Nanobody variants against a Mucilaginibacter gliding motility-associated C-terminal domain-containing protein

Target sequence: FNNLYYPESLSEPSPYIALNEDGISVNRGLSPNGDGINDILMIKGITRYPDNKLMIMSRSGELVYEIKGYDNSNKVFDGHSNKTGAMQLPGTYFYSLDYSANGIAKHKTGFIVLKY

Starting nanobody, numbered sequentially like the target: EVQLQESGGGLVQAGGSLRLSCAASGSISNFIFAGWYRQAPGKQREVVAVISSDGQIFYVDSVKGRFTISRDNAKNTVYLQMNSLKPEDTAVYYCNVLPRNDPDYGEWGKGTLVTVSS

Folding the sequences together gives this model.
């Protein structure tokens, strides 16, 4: 058997997704419960592209998070909406990441899972 | 601002099919996500299917294999093909989009009623 019919599903033992051609990987989720593990949404490689924009949409179709310059440190998604301040319900969310590599606009979308 | 109008709902027997359409004013290529949502009486609105600007597609588990979301940029339209309909699919169906460059969401439309009789 295999699960290759899901394009984002790889046979990995961790939440890692393979880096793309620009060295970018968006973790499949976060668990902001204060244990120091996956307490924020990690976007590997993002600090190379400081002119990025991250948007996160809930399953109800609401924009819950929007930030320019996501950096895995000062500007992070930890499960709280920066539109309302509210802690988001657990479940599947949709993200959009825009960045520029070598002067070329790039756009990546996907899904993340929020647990507590 | 993108204006959206849903159509294609109706009364159908279980096992039947319907195709919903969402006509957009403005360029459909100017959004990140387009999606279909549904609200049954007394329930919260829930996602049914989402298609992204780069072709990623999400379906809620209860509709996988039965529903297909698609888009036609030439017609500025997003579709939901609904096959093998069940009474639990009865709801008002809405479309909505997340624009790339305008943080203001369009308002939700009036929706289109889908009633699946047993």
């Amino acid at each position: 058997f295999n699960n290759l019919y899901y394009p984002e599903s790889l046979s990995e033992p961790s939440p890692y997704i393979a880096l793309n051609e620009d060295g970018i990987s968006v973790n499949r989720g976060l668990s902001p419960n204060g244990d120091g593990i996956n307490d924020i949404l990690m976007i590997k490689g993002i600090t190379r592209y400081p002119d990025n924009k991250l948007m996160i949409m809930s399953r109800s179709g609401e924009l819950v998070y929007e930030i320019k310059g996501y950096d895995n440190s000062n500007k992070v998604f930890d499960g709280h909406s920066n539109k309302t301040g509210a802690m988001q319900l657990p479940g599947t969310y949709f993200y959009s990441l825009d960045y520029s590599a070598n002067g070329i606009a790039k756009h990546k979308t996907g899904f993340i899972v929020l647990k507590y | 601002e993108v204006q959206l109008q849903e159509s294609g709902g109706g009364l159908v027997q279980a096992g039947g099919s319907l195709r919903l359409s969402c006509a957009a004013s403005g360029s459909i290529s100017n959004f990140i996500f387009a999606g279909w949502y549904r609200q049954a009486p007394g329930k919260q609105r829930e996602v049914v299917a989402v298609i992204s600007s780069d072709g990623q597609i999400f379906y809620v588990d209860s509709v996988k294999g039965r529903f297909t979301i698609s888009r036609d940029n030439a017609k500025n339209t997003v579709y939901l093909q609904m096959n093998s309909l069940k009474p639990e699919d009865t709801a008002v169906y809405y479309c909505n989009v997340l624009p790339r460059n305008d943080p203001d969401y369009g308002e939700w439309g009036k929706g289109t009623l889908v009633t699946v009789s047993s």

All structures and outcomes here are computed predictions, and none rests on a binding measurement.

1. With I57F in CDR2 and R100Y in CDR3, the variant is predicted to bind worse than the starting design, which remains the baseline. The binder's Arg100 forms a salt bridge with target Asp98 and a hydrogen bond to target His107, whereas Ile57 only grazes target Phe111. The variant cannot be placed reliably on the target. Tyrosine has no charge to offer Asp98, a plausible cause, although Phe57 may also contribute.

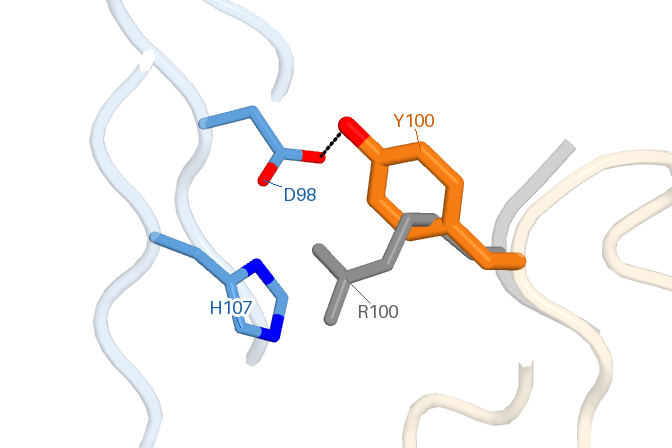
R100Y beside target Asp98 and His107, with the old side chain in gray, the new one in orange and target residues in blue. Each close-up shows one of several predicted models, with close polar atoms joined by dashes; the text counts only contacts that most of the models share.

2. P99F and G106P, both in CDR3, increase predicted affinity, and this variant becomes the baseline. Neither position holds a lasting contact with the target before or after. Elsewhere, the binder's framework Val47 gains a backbone-to-backbone hydrogen bond with target Arg59. Moving a proline may change the shape or stiffness of the loop, but the contacts do not single out either replacement.

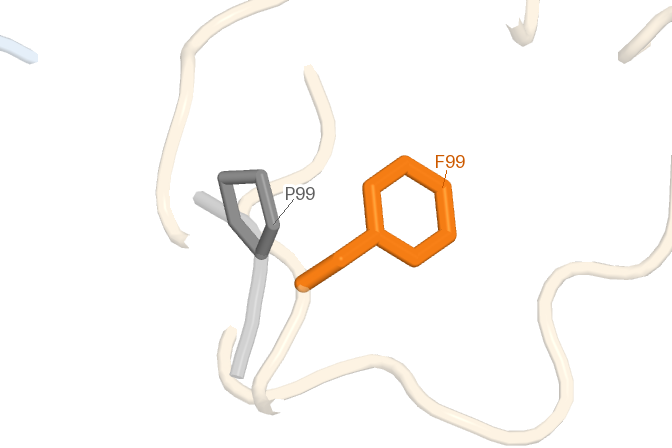
P99F, with no target residue near enough to be drawn.

3. The variant carrying F33Y in CDR1 and G55Q in CDR2 is inferior by the score and is dropped. Like phenylalanine, the binder's Tyr33 lies against target Met57, Phe94, Tyr95 and Thr109, and it adds hydrogen bonds to the backbone of target Tyr95 and Gly110. Binder position 55 stays off the interface, while Tyr105 loses its contacts with target Leu63. Burying a hydroxyl or giving up a flexible glycine might cost more than the new bonds return.

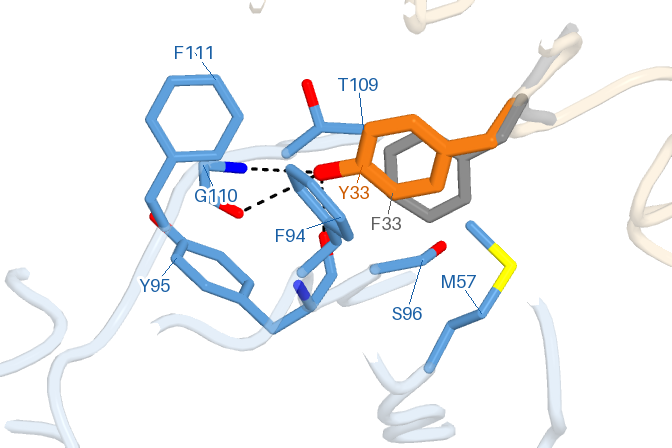
F33Y among target Met57, Phe94, Tyr95, Thr109 and Gly110.

4. Predicted affinity decreases with D54Y and I57M in CDR2, so the baseline stands. The binder's Asp54 hydrogen-bonds to both the side chain and the backbone of target Thr109. Tyr54 instead rests on target His107 and bonds to its backbone, leaving the binder's Gln56 to take over the Thr109 bonds. Met57, like isoleucine, is marginal to the interface. A short acid probably suits this strand better than a bulky ring, though the two replacements are not separated.

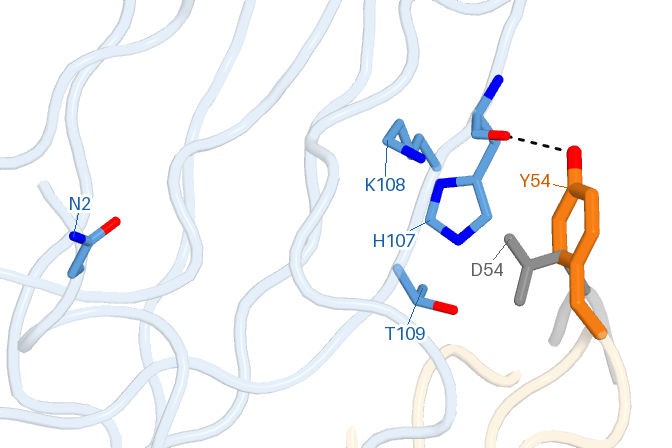
D54Y next to target His107, Lys108 and Thr109.

5. F58Y in CDR2 leaves predicted affinity about the same and is not kept. The binder's ring still covers target Phe94 and Phe111 and now also reaches Thr92, while its Tyr105 loses contact with target Glu62 and Leu63. The added hydroxyl finds no hydrogen-bond partner, which suggests that the ring does the work.

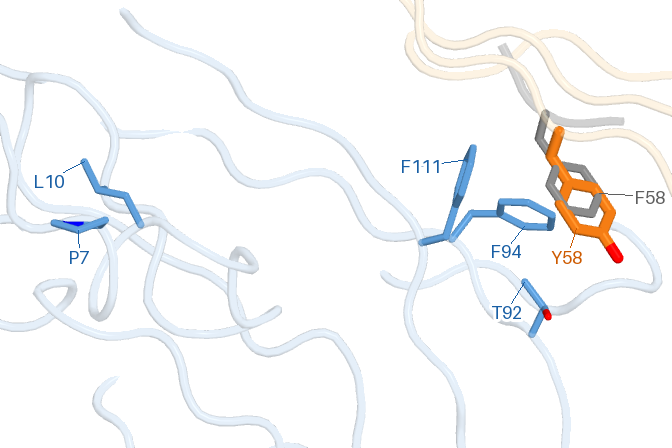
F58Y with target Thr92, Phe94 and Phe111.

6. With I32T in CDR1, the variant is about as likely to bind, by the model, and the baseline is unchanged. The binder's Ile32 sits against target Met55 and Ser96. Threonine gives up Met55 but hydrogen-bonds to target Ser96 and His107, and the backbone of binder Arg100 gains a bond to target Lys53. The polar gains appear to roughly offset the lost hydrophobic contact.

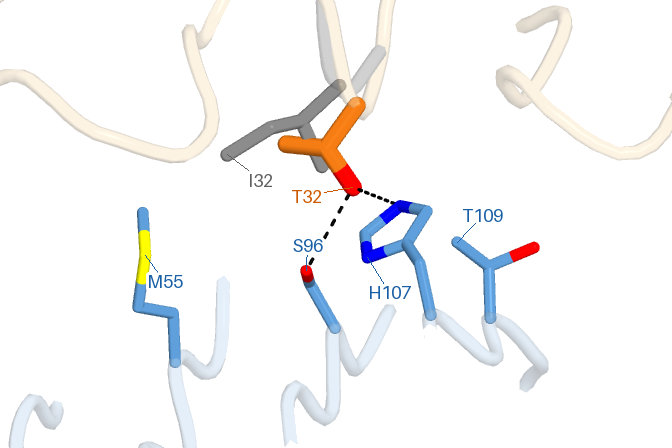
I32T near target Met55, Ser96 and His107.

7. Combining I32V in CDR1 with Q56N in CDR2 gives a variant that is predicted to bind better, and both are carried forward. The binder's Val32 touches target Met55 and Ser96 more lightly than isoleucine does. Its Asn56 hydrogen-bonds to the side chain and backbone of target Thr109, which glutamine only brushes in the baseline. The bond from binder Arg100 to target Lys53 appears again, and binder Tyr105 lets go of target Leu63. The shorter amide may fit the strand better, but its share of the gain is unknown.

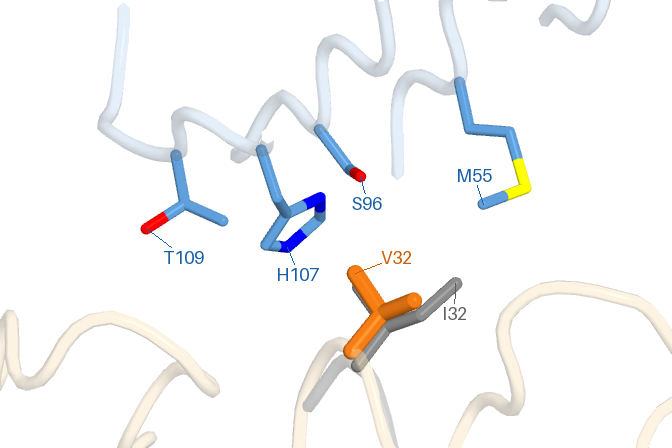
I32V near target Met55, Ser96 and Thr109.

8. D54E in CDR2 is level with the baseline by the score and is not adopted. The binder's Glu54 keeps both kinds of hydrogen bond to target Thr109 and also leans on target Lys108. The extra methylene seems to be tolerated when the carboxylate can reach the same partner.

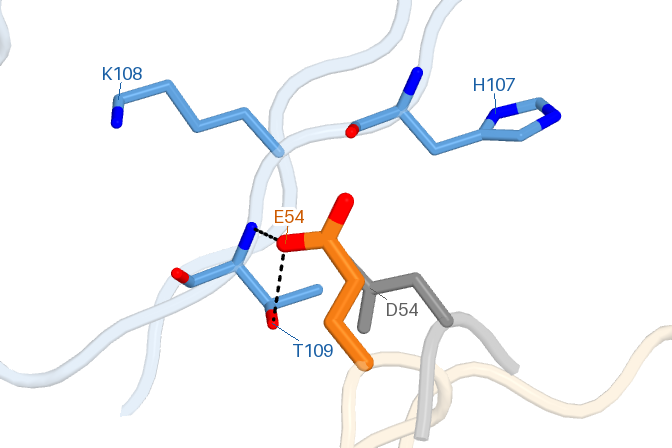
D54E alongside target His107, Lys108 and Thr109.

9. L98Y and R100M in CDR3 make the variant far less likely to bind, by the model, and both are discarded. In the baseline, binder Leu98 nestles against target Met55 and Leu63, and Arg100 engages target Asp98 and His107. No dependable pose emerges for the variant. Methionine cannot form the salt bridge, and tyrosine may crowd the hydrophobic patch.

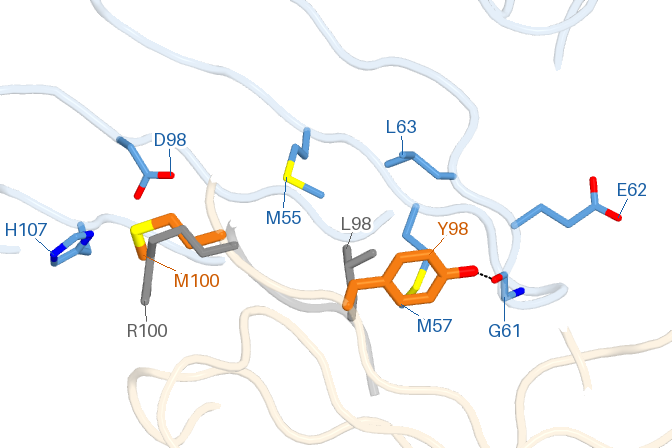
R100M and L98Y with target Met55, Leu63, Asp98 and His107.

10. After D54R in CDR2 and F99L in CDR3, predicted affinity decreases sharply, and the baseline stays. The model cannot settle on a binding arrangement. The binder's Phe99 only skims target Met55, so suspicion falls more on Arg54, which swaps the acid bonded to target Thr109 for a long, positive side chain near target Lys108. That remains an inference from a paired change.

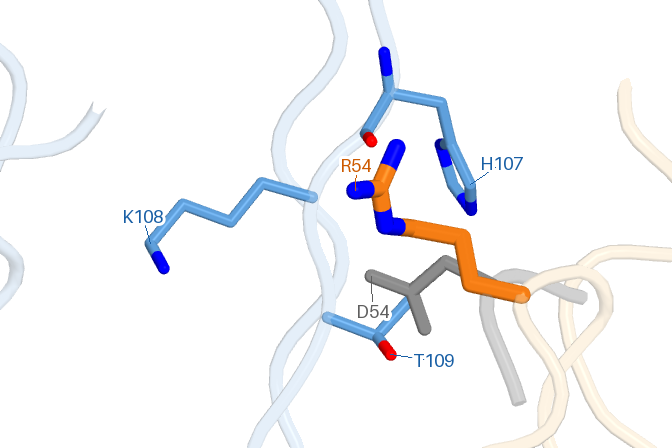
D54R, with the variant laid onto the earlier design's pose, beside target His107, Lys108 and Thr109.

11. The CDR3 pair L98S and R100Q is predicted to bind much worse and is set aside. Again there is no trustworthy pose. Serine is too small and polar to cover target Met55 and Leu63 as leucine does, and glutamine can hydrogen-bond but has no charge for target Asp98. Either loss, or both, could account for the result.

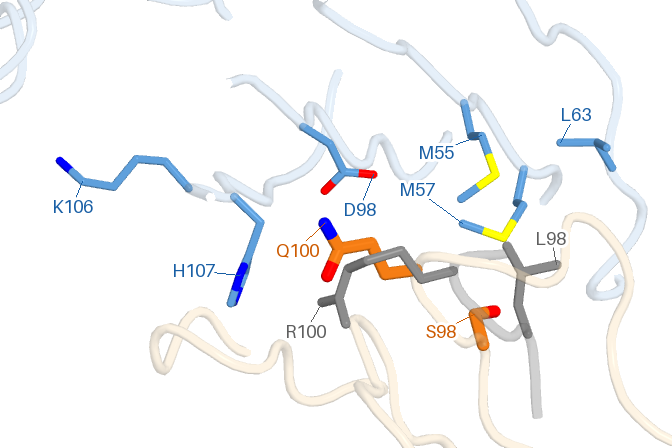
R100Q and L98S with target Met55, Leu63, Asp98 and His107.

12. With D54N in CDR2 and R100K in CDR3, the variant is inferior by the score and does not displace the baseline. The binder's Asn54 still bonds to the side chain of target Thr109 but no longer to its backbone. Lys100 keeps the backbone bond to target Lys53 and rests on target His107, yet loses the Asp98 salt bridge and the His107 hydrogen bond. Positive charge alone does not preserve these contacts, perhaps because they need the reach and shape of arginine's guanidinium group.

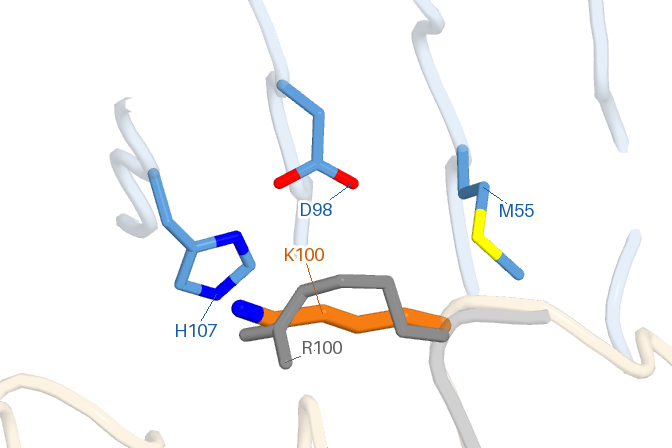
R100K near target Met55, Asp98 and His107.

13. S52G in CDR2 increases predicted affinity greatly, and the variant becomes the baseline. The binder's Ser52 hydrogen-bonds to target Thr109, whereas glycine makes only slight contact. Binder Asn56 also loses its bond to the Thr109 side chain, and Arg100 no longer lies against target His107. In return, binder Val47 gains packing and a backbone hydrogen bond with target Tyr6, and Asp54 meets target Lys108. The gain belongs to this one replacement, which probably gives CDR2 room or flexibility to settle against the target.

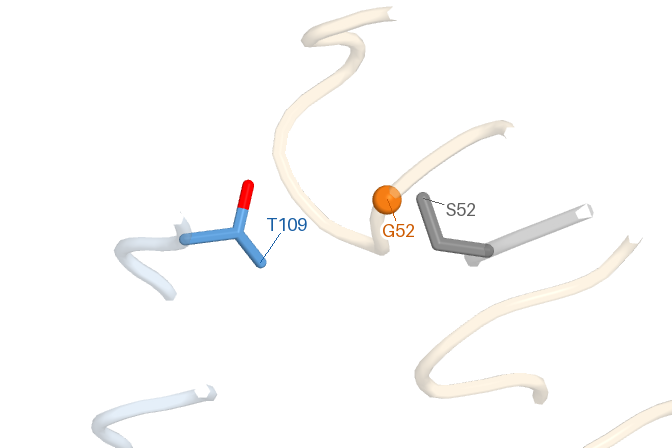
S52G beside target Thr109.

14. G52H with D54Q, both in CDR2, is far inferior by the score, and neither is retained. The variant's position on the target is unresolved. Histidine puts a ring where glycine leaves space next to target Thr109, and glutamine removes the acid that bonds to the same residue. Crowding is a reasonable explanation, though the lost charge may matter too.

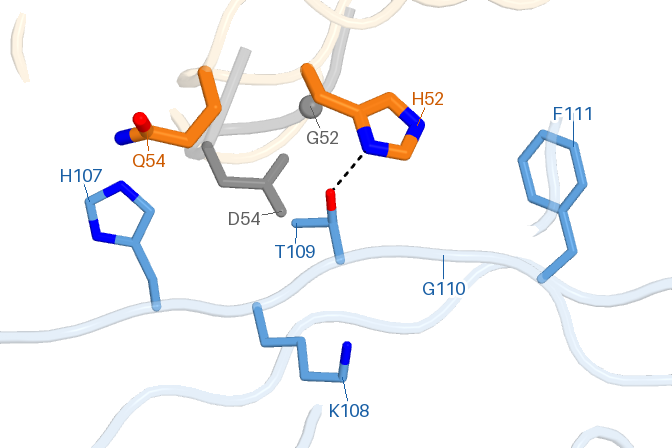
D54Q and G52H along target His107, Lys108, Thr109 and Phe111.

15. The variant with F58Y in CDR2 and Y105N in CDR3 is predicted to bind about as well as the baseline, which is kept. The pose shifts. The binder's Tyr58 holds target Phe94 and Phe111 and adds Thr92, but leaves Leu4, Thr109 and Gly110. Binder Asn105 lacks tyrosine's contacts with target Gly61, Val47 loses target Tyr6 and Arg59, and Arg100 rests on target His107 again. The contacts do not explain why so many losses cost so little.

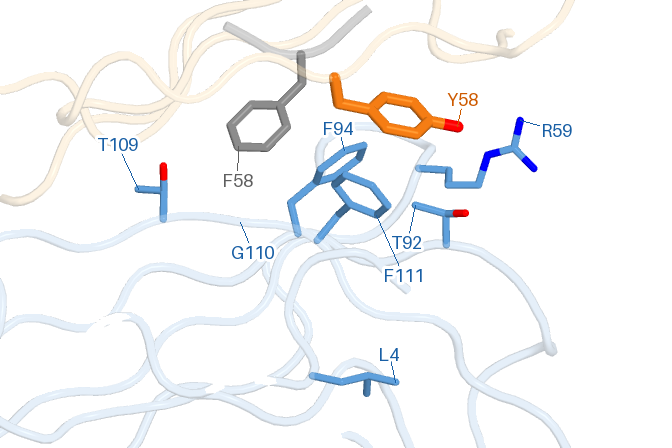
F58Y among target Leu4, Thr92, Phe94 and Phe111.

16. A large decrease in predicted affinity follows N56I in CDR2 and R100S in CDR3, and the pair is dropped. The binder's Ile56 cannot make asparagine's hydrogen bond to the backbone of target Thr109 and lies on target Gly110 and Phe111 instead. Ser100 retains only the backbone bond to target Lys53. The binder moves, with its Val32 leaving target Met55 and its Val47 leaving target Tyr6. Losing polar anchors in two loops at once is the likely reason.

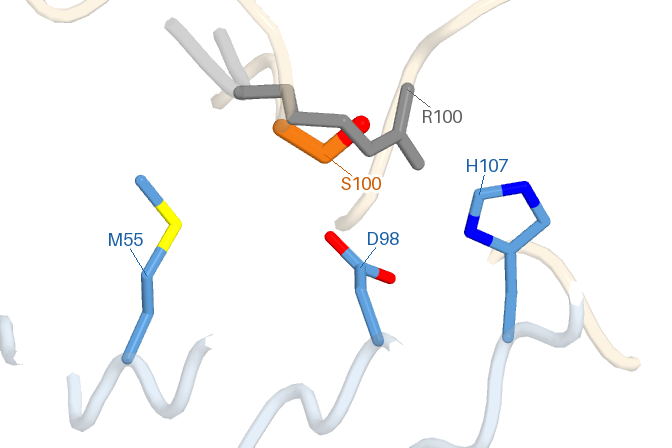
R100S with target Met55, Asp98 and His107.

17. N56H and F58V in CDR2 make binding less likely, by the model, so the baseline holds. The binder's His56 keeps the bond to the backbone of target Thr109 and adds one to target Tyr6. Val58 touches target Leu4, Tyr6 and Phe94 but loses Thr109, Gly110 and Phe111. Backbone pairing with the target's N-terminal strand rearranges, as binder Tyr59 and Asp61 bond to target Tyr5 and Asn3, and binder Ile57 releases target Asn2. Valine may be too small to stand in for the ring.

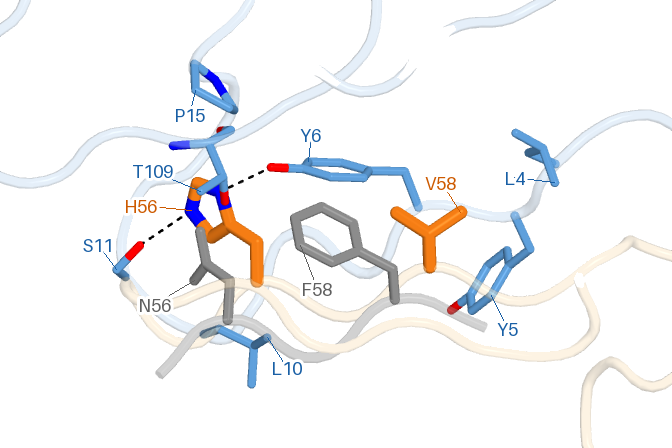
F58V and N56H near target Leu4, Tyr5, Tyr6 and Thr109.

18. With F58Q and Y59L in CDR2, the variant is predicted to bind worse and is not kept. The binder's Gln58 retains only target Phe94 from the patch that phenylalanine covers. Binder Tyr59 lies on target Asn3 and Tyr5 and pairs its backbone with target Leu4 and Tyr6, whereas Leu59 merely brushes the target from Pro7 to Leu10. The pose changes, and binder Val47 loses target Tyr6. One or both rings probably help hold the N-terminal strand in place.

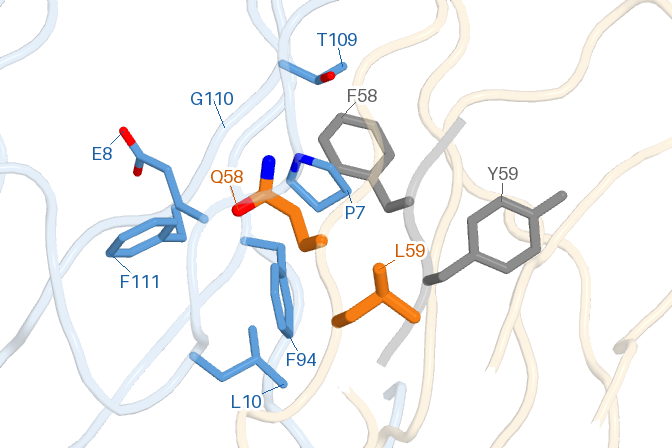
F58Q and Y59L with target Pro7, Glu8, Leu10, Phe94 and Phe111.

The best design overall is variant 13, which carries I32V, S52G, Q56N, P99F and G106P. It is predicted to bind far better than the starting nanobody, and its interface is modelled with confidence.

Final sequence: EVQLQESGGGLVQAGGSLRLSCAASGSISNFVFAGWYRQAPGKQREVVAVIGSDGNIFYVDSVKGRFTISRDNAKNTVYLQMNSLKPEDTAVYYCNVLFRNDPDYPEWGKGTLVTVSS

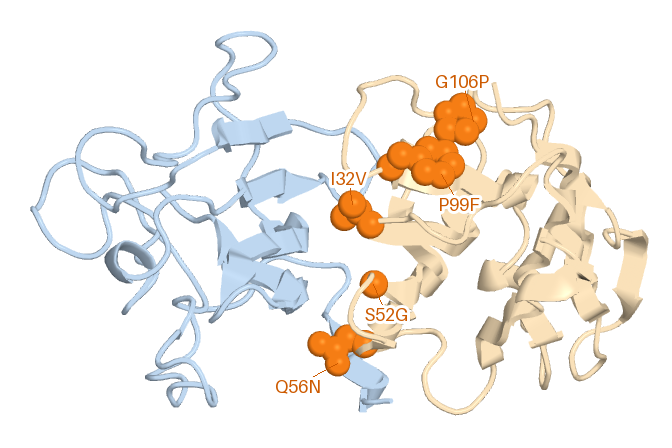
The whole final complex, with the target in pale blue, the binder in pale orange and side chains that differ from the start as orange spheres.

The predictions favor a binder that covers the hydrophobic face of this target's strands and secures it with a few polar anchors. Binder Phe33 lies on target Met57, Phe94 and Tyr95, Leu98 on target Met55, Met57 and Leu63, and an aromatic ring at binder position 58 on target Phe94 and Phe111. A modest side chain suffices at binder position 32. Binder Ile57, Tyr59 and Asp61 pair their backbones with the target's N-terminal strand, supported by framework Val47 on target Tyr6 and Arg59.

Around target Thr109, the favored binder residues are glycine at 52, an acid at 54 and a hydrogen-bonding side chain such as asparagine at 56. Target Asp98 and His107 appear best served by arginine at binder position 100, and the CDR3 pair Phe99 and Pro106 helps with little direct contact.

The predictions disfavor bulk at binder position 52, loss of the acid at 54, a non-aromatic residue at 58 and replacement of Leu98 or Arg100, although each of these is tested only alongside another change. Extra hydrogen bonds are no guarantee of improvement, and the largest predicted gain comes from removing a side chain that makes one.